# A nanobody against holo-[acyl-carrier-protein] synthase, swap by swap

The target was holo-[acyl-carrier-protein] synthase from Salmonella enteritidis PT4.

Target sequence: MAILGLGTDIVEIARIEAVISRSGERLARRVLSDNEWAIWETHQQPVRFLAKRFAVKEAAAKAFGTGIRNGLAFNQFEVFNDELGKPRLRLWGEALTLAEKLGVAHMHVTLADERHYACATVILES

Starting nanobody, numbered sequentially along the chain: EVQLVESGGGVVQPGGSLRLSCAASGFTISDFYMYWYRQAAGIERELIASINFLGSTFYVDSVKGRFTISRDNSENTMYLQMNSLRAEDTGLYYCAAEDLLDPNDDEYTDYWGQGTLVTVSS

Predicted structure:
Amino acid sequence: MAILGLGTDIVEIARIEAVISRSGERLARRVLSDNEWAIWETHQQPVRFLAKRFAVKEAAAKAFGTGIRNGLAFNQFEVFNDELGKPRLRLWGEALTLAEKLGVAHMHVTLADERHYACATVILES
Amino acid sequence: EVQLVESGGGVVQPGGSLRLSCAASGFTISDFYMYWYRQAAGIERELIASINFLGSTFYVDSVKGRFTISRDNSENTMYLQMNSLRAEDTGLYYCAAEDLLDPNDDEYTDYWGQGTLVTVSS
């Protein structure tokens, strides 16, 4: 039908690493859903995992046009991979309520990274 | 004592510019999400711009391309450069801060300023 929103975000991985260095697990606890946390705890690349999730969730907030504000929190967005390994987005709480209010029927997520950066794009479609 | 103090508001002609400042004291803004809100008379306060602790910015459509949010962590201050001002930009402008890394955070804004008035008219 129609594109309701589009957002992209680029995250410098070294900046995420710096936050972890000074604050430990606090960023991960704010950003990750319970399911994502379970993966993160044993992940071989925890800094990159967190950077990718952060990028997706910032991109999603931009696509909604709200930013992470007004009852929206990072842990209301959950990134997972489907059976084909394609990244997907699941919403909870206020984020789900907002998506329903706006008439979002489909959410598209793509994610790319290289040595220094992670980049995510989110499209919301009716 | 924790404070956010806005300054730079005033009266300006349509098409003019203003630069608002939000100075923080009692805490450092380096790990905070920083926000500008606007409240017109008789209307609820609305988010207009934000900047995260990594420097990534967000703007609502009504100000995109005209307003620029920025932060200077060394001066512990956030700014809003407002260009091409319109009558509908008139209102009370608030800065706000949210500590993403506070383990006791309840997902609401930790700190608010008192506001600075911007009037766009003759």
């Amino acid at each position: 039908m129609a594109i309701l929103g589009l957002g992209t975000d680029i995250v410098e991985i070294a900046r995420i690493e710096a936050v972890i260095s000074r604050s430990g697990e606090r960023l991960a606890r704010r950003v990750l859903s319970d399911n994502e946390w379970a993966i993160w705890e044993t992940h071989q690349q925890p800094v990159r995992f967190l950077a990718k999730r952060f990028a997706v969730k910032e991109a999603a907030a931009k696509a909604f046009g709200t930013g992470i504000r007004n009852g929206l929190a990072f842990n209301q967005f959950e990134v997972f991979n489907d059976e084909l390994g394609k990244p997907r987005l699941r919403l909870w709480g206020e984020a789900l309520t907002l998506a329903e209010k706006l008439g979002v029927a489909h959410m598209h997520v793509t994610l790319a990274d290289e040595r220094h950066y992670a980049c995510a794009t989110v499209i919301l479609e009716s | 004592e924790v404070q956010l103090v806005e300054s730079g508001g005033g009266v300006v002609q349509p098409g003019g510019s203003l630069r608002l400042s939000c100075a923080a004291s009692g805490f450092t803004i380096s790990d905070f999400y920083m926000y500008w809100y606007r409240q017109a008379a008789g209307i609820e306060r609305e988010l207009i711009a934000s900047i995260n602790f990594l420097g990534s910015t967000f703007y609502v459509d009504s100000v995109k391309g005209r307003f620029t949010i920025s932060r200077d962590n060394s001066e512990n201050t956030m700014y809003l450069q407002m260009n091409s001002l319109r009558a509908e930009d008139t209102g009370l402008y608030y800065c706000a801060a949210e500590d993403l890394l506070d383990p006791n955070d309840d997902e609401y804004t930790d700190y608010w300023g008192q506001g600075t008035l911007v009037t766009v008219s003759s």

All structures and effects described here were computed, not measured in an experiment.

## The CDR1 tyrosines and the salt bridges

So here was the deal with the Y33W/Y35L variant: it was predicted to bind worse than the starting design, which remained the running best. In the binder's CDR1, Y33 had hydrogen-bonded to target E58 and rested against F74, while Y35 had bonded to the backbone of target I68 and leaned on R69. The swaps removed both hydroxyls and changed both shapes, but the variant could not be placed reliably on the target, so its contacts were unknown.

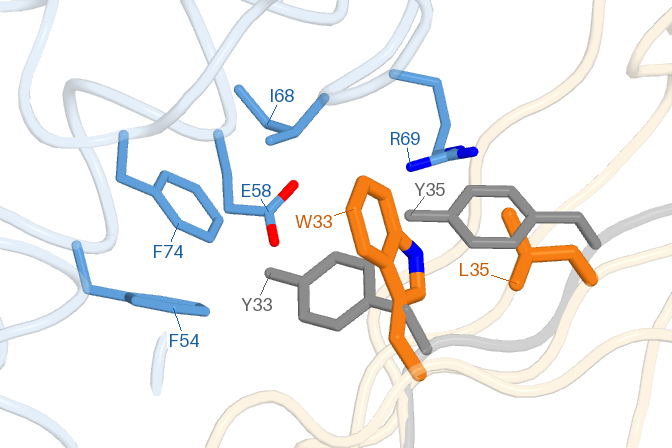
Y33W/Y35L near target E58, I68, R69 and F74, with old side chains in gray, new ones in orange and target residues in blue. In every panel, a dashed line is a polar contact in that particular model; the text follows the consensus of the predictions, so the two can differ.

D31Q/E98Q left the modelled binder about as sticky as before and was not kept. D31 in CDR1 had formed a salt bridge with target R22, and E98 in CDR3 another with target R69. The neutral glutamines only grazed those arginines. Either the bridges were worth little, or a new one between binder D106 and target R26 helped compensate.

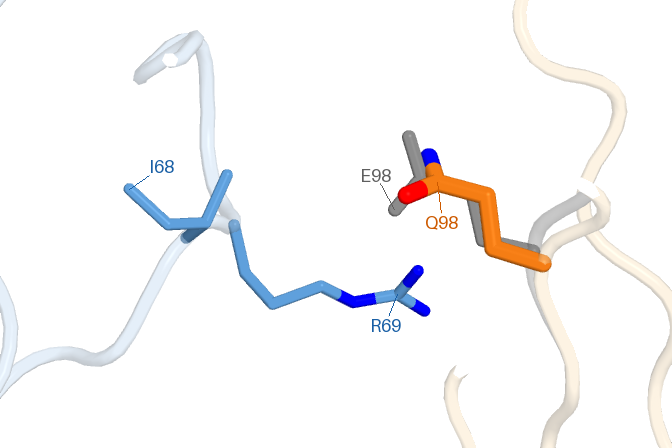
E98Q beside target I68 and R69.

The predicted effect of L54F was reduced target engagement relative to the running best. This CDR2 leucine had touched target R15 and the target's own F54. The larger ring also reached target I16, V19 and L27, but its backbone no longer hydrogen-bonded to R15, and binder Y35, Y37 and E98 all lost hold of target R69. Those losses may have outweighed the extra packing.

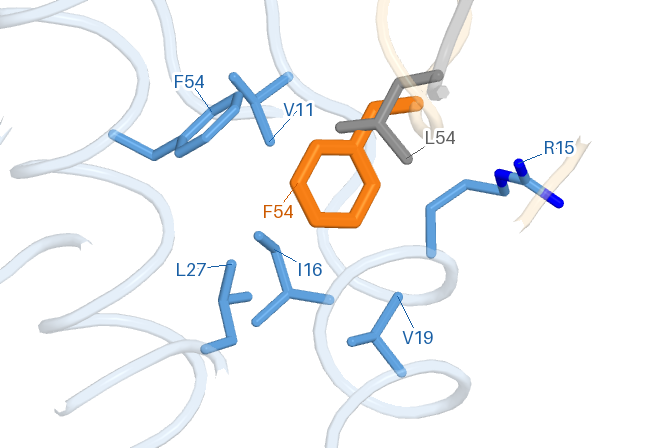
Binder L54F among target R15, I16, V19, L27 and F54.

The Y35Q/F58T variant was predicted to bind far worse. Binder F58, in CDR2, had lain across target K62 and the G65, T66 and G67 loop, close to where binder Y35 met I68 and R69. Glycine-rich loops expose backbone that a flat ring can cover, so losing both rings plausibly removed support there, though no trustworthy model of the complex emerged to confirm it.

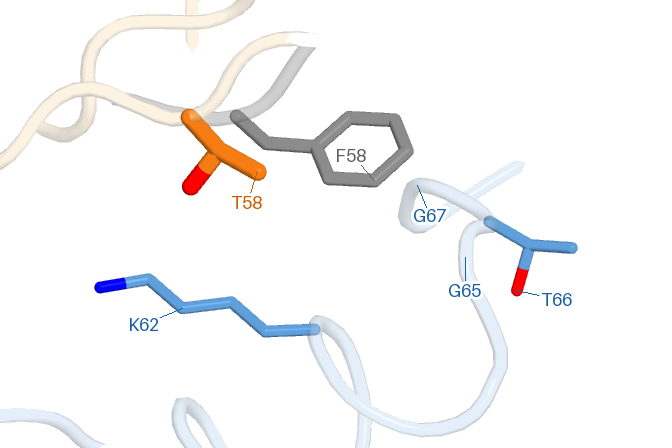
F58T beside target K62, G65, T66 and G67.

## The target's helices and the neighboring loop

F53L/L100I rendered the binder stickier in the predictions and became the running best. In CDR2, L53 kept the old ring's contacts with target V19 and F54 but let go of L27. In CDR3, I100 held on to target R30, backbone hydrogen bond included, while giving up L27 and F74. Binder L54 gained a contact with target I16, so the loops may have settled more comfortably, but neither swap could be credited alone.

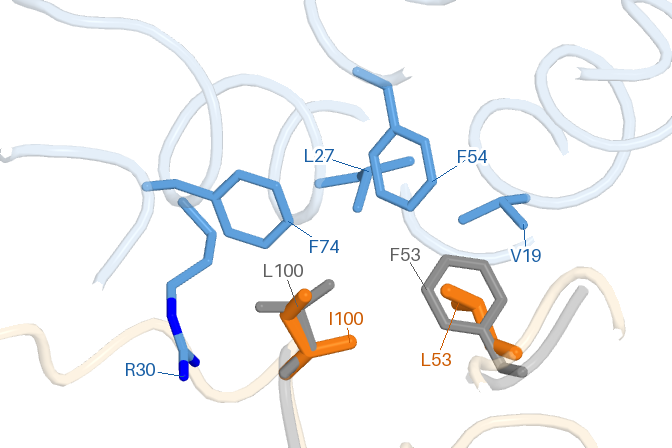
F53L/L100I with target V19, L27, R30, F54 and F74.

With L54F/D102S, computed target engagement improved, and both swaps were carried forward. The ring at binder position 54 added target V19 to the leucine's contacts with V11, R15, I16 and F54, while CDR3's S102 only brushed target R30, as the aspartate had. L54F had hurt earlier, so perhaps the smaller neighbor at position 53 now made room for it, or perhaps D102S supplied the gain.

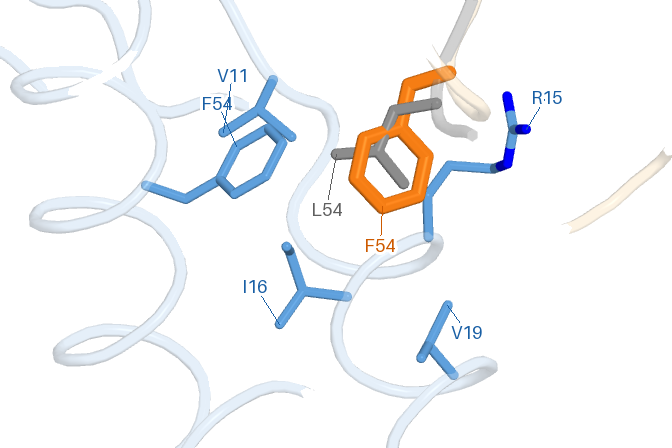
Binder L54F among target V11, R15, I16, V19 and F54.

Here was the deal with Y33I/Y35Q: it was expected to bind far worse. In CDR1, I33 still reached target F74 but had no hydroxyl to offer E58, and Q35 left target R69 for a glancing touch on I68. Binder Y37 and E98 also lost their bonds to R69, suggesting that the tyrosines helped position this whole face.

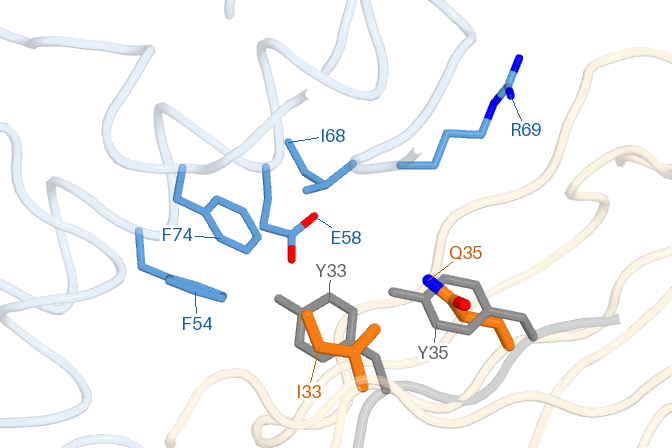
Y33I/Y35Q near target E58, I68, R69 and F74.

## Around CDR3

E107P made the modelled binder slightly stickier and joined the running best. Neither the glutamate nor the proline kept a consistent contact with the target, so contacts did not explain the gain. Proline restricts the backbone and may have steadied CDR3.

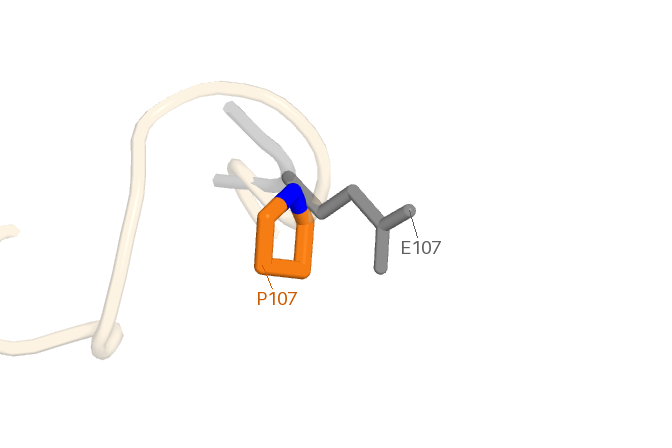
E107P, with no target residue close enough to be drawn.

The effect of E98L on predicted engagement was an improvement, making it the new running best. The glutamate had formed salt bridges with target R30 and R69, whereas leucine simply lay against R69. Meanwhile binder Y33 gained target I68, and binder Y108 met target A73 and bonded to the backbone of F74. Arginine has a greasy stalk beneath its charged tip, and a nonpolar partner may have let the surrounding residues fit better.

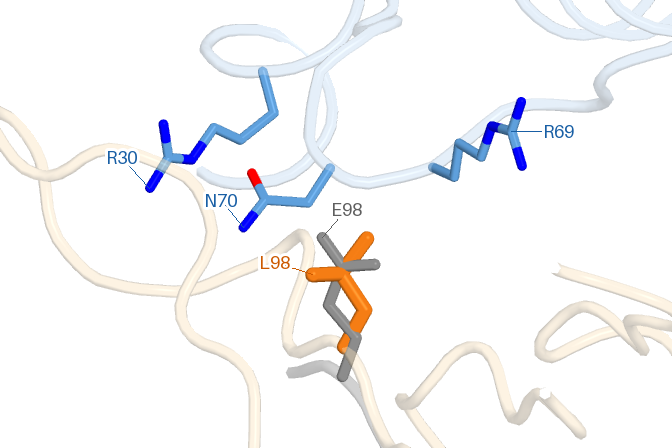
E98L with target R30, R69 and N70.

As for Y33L/D106W, it was predicted to bind far worse. Binder L33 lost the hydrogen bond to target E58 and scarcely reached I68 and F74. The new CDR3 tryptophan settled against target I68, A73 and F74, while binder L98 came off R69. Covering some of the same nonpolar surface apparently did not replace the tyrosine, although the tryptophan could have done harm of its own.

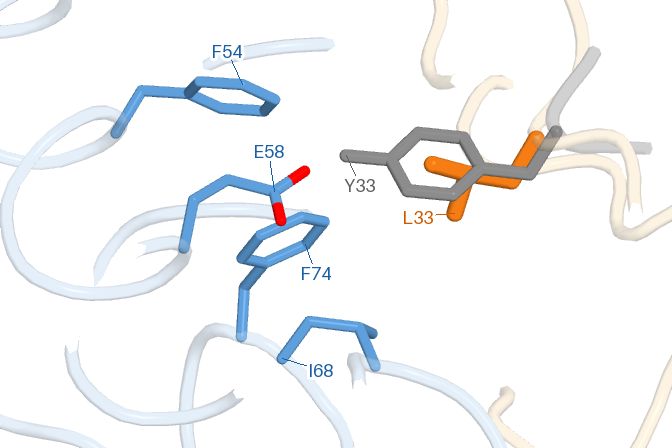
Y33L near target F54, E58, I68 and F74.

## The helix carrying target R15, V19 and R22

F54K rendered the binder far less sticky in the predictions. The CDR2 lysine stayed against target R15 and I16 and even added a hydrogen bond to the R15 backbone, but it lost the ring's contacts with target V19 and F54. A flexible, positive side chain was probably a poor match for a greasy patch beside an arginine.

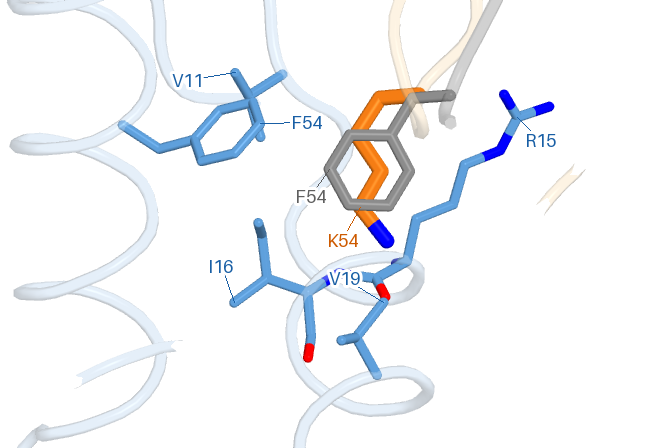
Binder F54K among target V11, R15, I16, V19 and F54.

With F54Y/L101E, computed engagement fell far below the running best. Binder F54 and CDR3's L101 had both touched target V19, with L101 also covering R26 and L27. The variant found no dependable placement, leaving no new contacts to inspect. Burying a hydroxyl, a charge or both against this nonpolar surface was a likely cost.

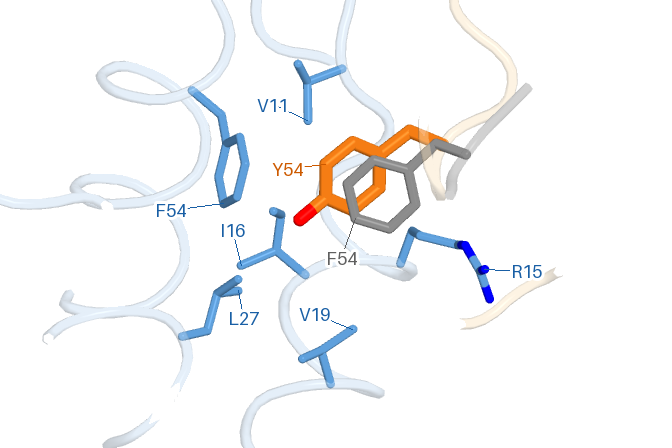
Binder F54Y near target R15, I16, V19, L27 and F54.

The D31R variant was predicted to bind about the same and was not adopted. It replaced CDR1's salt bridge to target R22 with an arginine lying against that like charge. Tolerance of a full charge reversal suggested that the bridge contributed little.

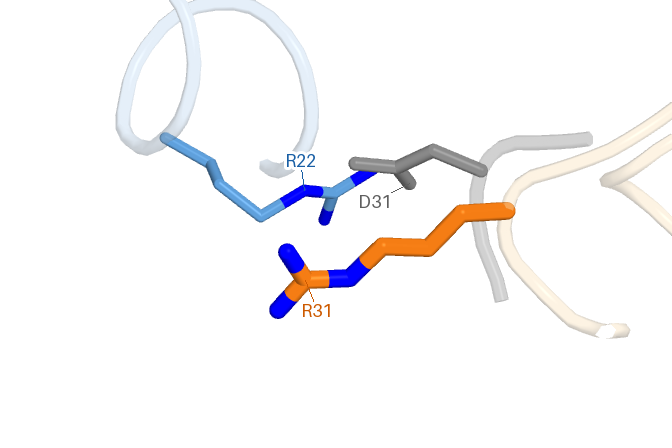
D31R beside target R22.

F54W left the modelled binder far less sticky. Tryptophan touched target V11, R15, I16 and F54 but lost V19 and the backbone hydrogen bond to R15. Binder L101 also came away from target V19 and R26. The double ring seemed too bulky to fit without disturbing its neighbors.

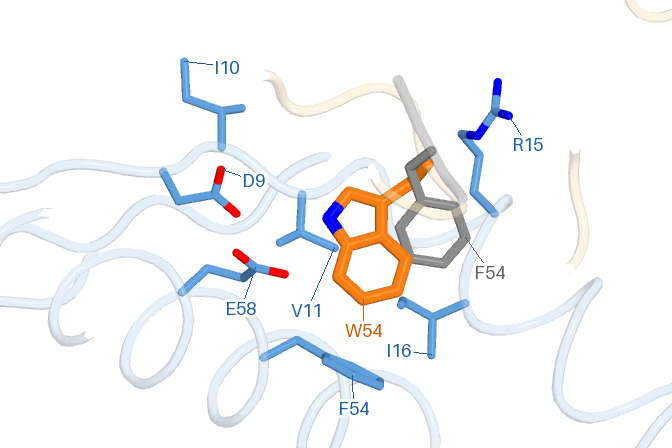
Binder F54W among target V11, R15, I16, F54 and E58.

## CDR3 from the target's loop to its helices

The predicted effect of Y108F was engagement comparable to the running best, which kept its tyrosine. Binder Y108 had touched target R30, N70 and A73 and bonded to the F74 backbone; without the hydroxyl, the ring met target G71 instead. New hydrogen bonds, from binder Y37 to target N70 and from the binder's D99 backbone to target R30, may have balanced the loss.

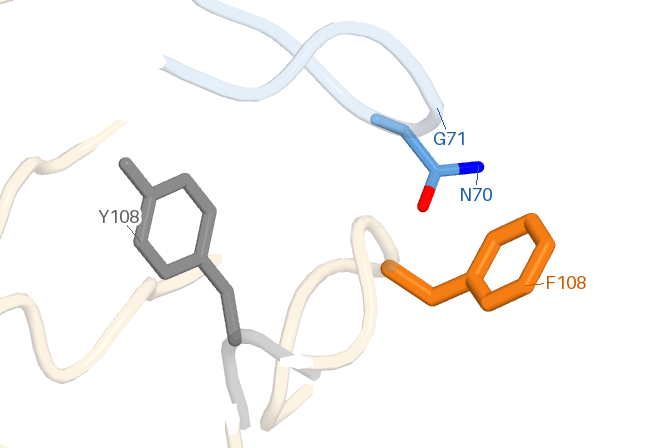
Y108F near target N70 and G71, with the old binder laid onto the new pose.

So here was the deal with P107D: it was expected to bind about the same, and proline stayed. Binder P107 had only skimmed target R30, while aspartate formed a salt bridge with it and touched A73. However, binder L47 and L98 slipped off target R69, so the variant appeared to trade one set of contacts for another.

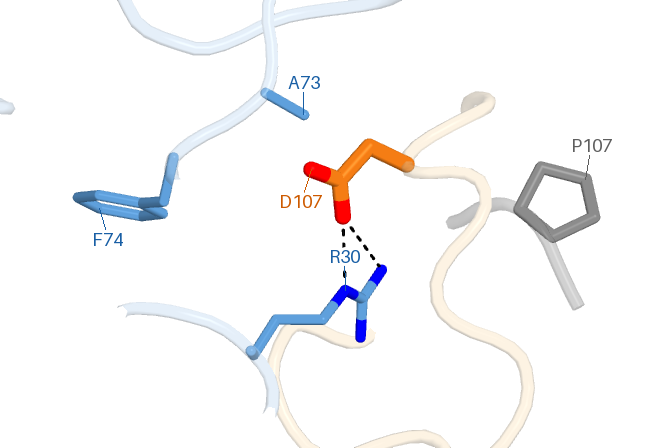
P107D near target R30, A73 and F74, with the old binder laid onto the new pose.

Y33L/L101I made the binder far less sticky in the computed ranking. Binder L33 retained target F74 but lost E58 and I68. The branched I101 kept target L27, traded V19 for S23 and bonded to R26 through its backbone. The drop echoed the other variants lacking Y33, though the change at position 101 could have shared the blame.

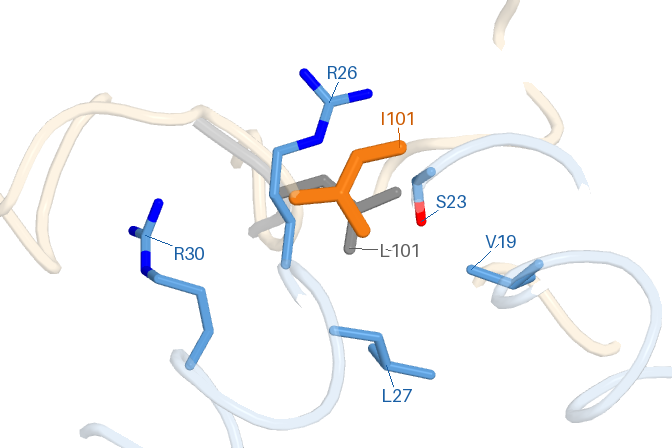
L101I with target V19, S23, R26, L27 and R30.

## The target's glycine-rich loop and R22

With F58Y/N104E, predicted engagement was reduced relative to the running best. In CDR2, Y58 still covered target K62, G65 and T66 and gained a hydrogen bond to the G65 backbone, but it lost G67. In CDR3, E104 made faint contact with target R30, where asparagine had had no lasting partner. The hydroxyl may have shifted the ring unfavorably, but the two swaps were not tested apart.

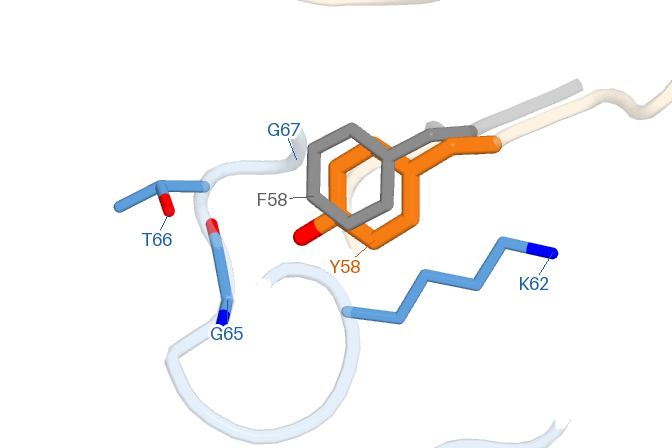
F58Y beside target K62, G65, T66 and G67.

The D31G variant was predicted to bind about the same, leaving the running best unchanged. Removing this CDR1 side chain erased the salt bridge to target R22 and put nothing in its place. As with glutamine and arginine here, the bridge looked dispensable.

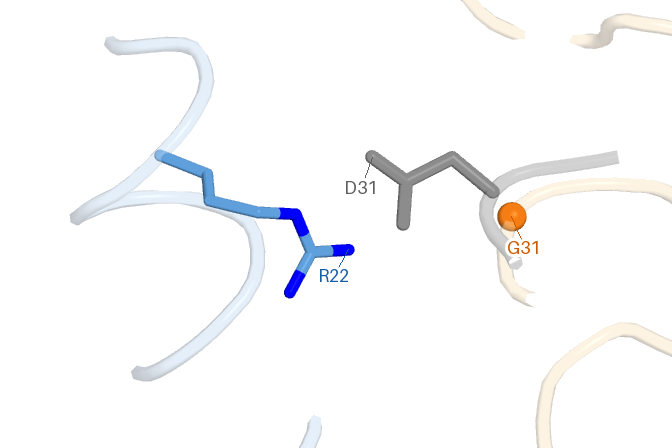
D31G beside target R22.

## What this target wants from a binder

The best design overall carried F53L/L54F/E98L/L100I/D102S/E107P. It was predicted to bind far better than the start, and its interface was modelled with confidence.

Final sequence: EVQLVESGGGVVQPGGSLRLSCAASGFTISDFYMYWYRQAAGIERELIASINLFGSTFYVDSVKGRFTISRDNSENTMYLQMNSLRAEDTGLYYCAALDILSPNDDPYTDYWGQGTLVTVSS

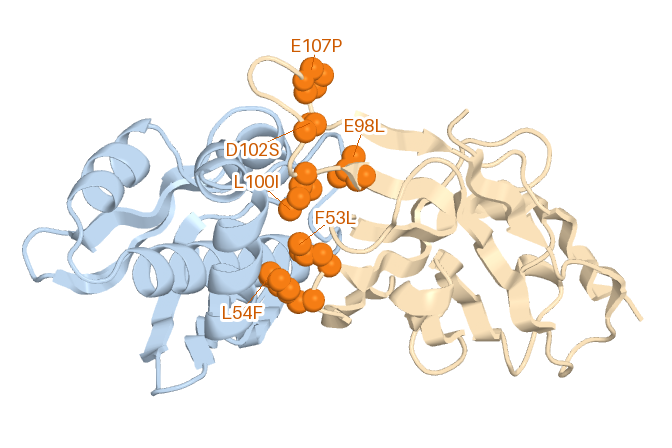
The whole final complex, with the target in pale blue, the binder in pale orange and the side chains that differ from the start as orange spheres.

On the target's helices, the predictions favored nonpolar side chains of a closely matched size. Binder F54 covered target R15, I16, V19 and F54, with binder L101 alongside on target V19, R26 and L27. That phenylalanine was favored only in the company of L53, I100 and S102. Lysine and tryptophan at position 54 were swaps to avoid, as was tyrosine there combined with glutamate at 101.

Around target E58 and the loop from G65 to R69, the predictions favored keeping the binder's aromatics: Y33 bonding to E58, Y35 bonding to the I68 backbone, and F58 lying across the glycines. Every variant that changed one of them fared worse, although each carried two swaps. Binder N52 and S56 added hydrogen bonds to target E58, D9 and K62 and were never varied.

The predictions gave little reward for pairing the target's arginines with acids. Position 31 tolerated neutral, positive or absent side chains, a new salt bridge from position 107 brought no gain over proline, and position 98 did better with leucine than with glutamate. They favored a binder that kept its CDR1 tyrosines and met this arginine-rich surface with snug nonpolar packing.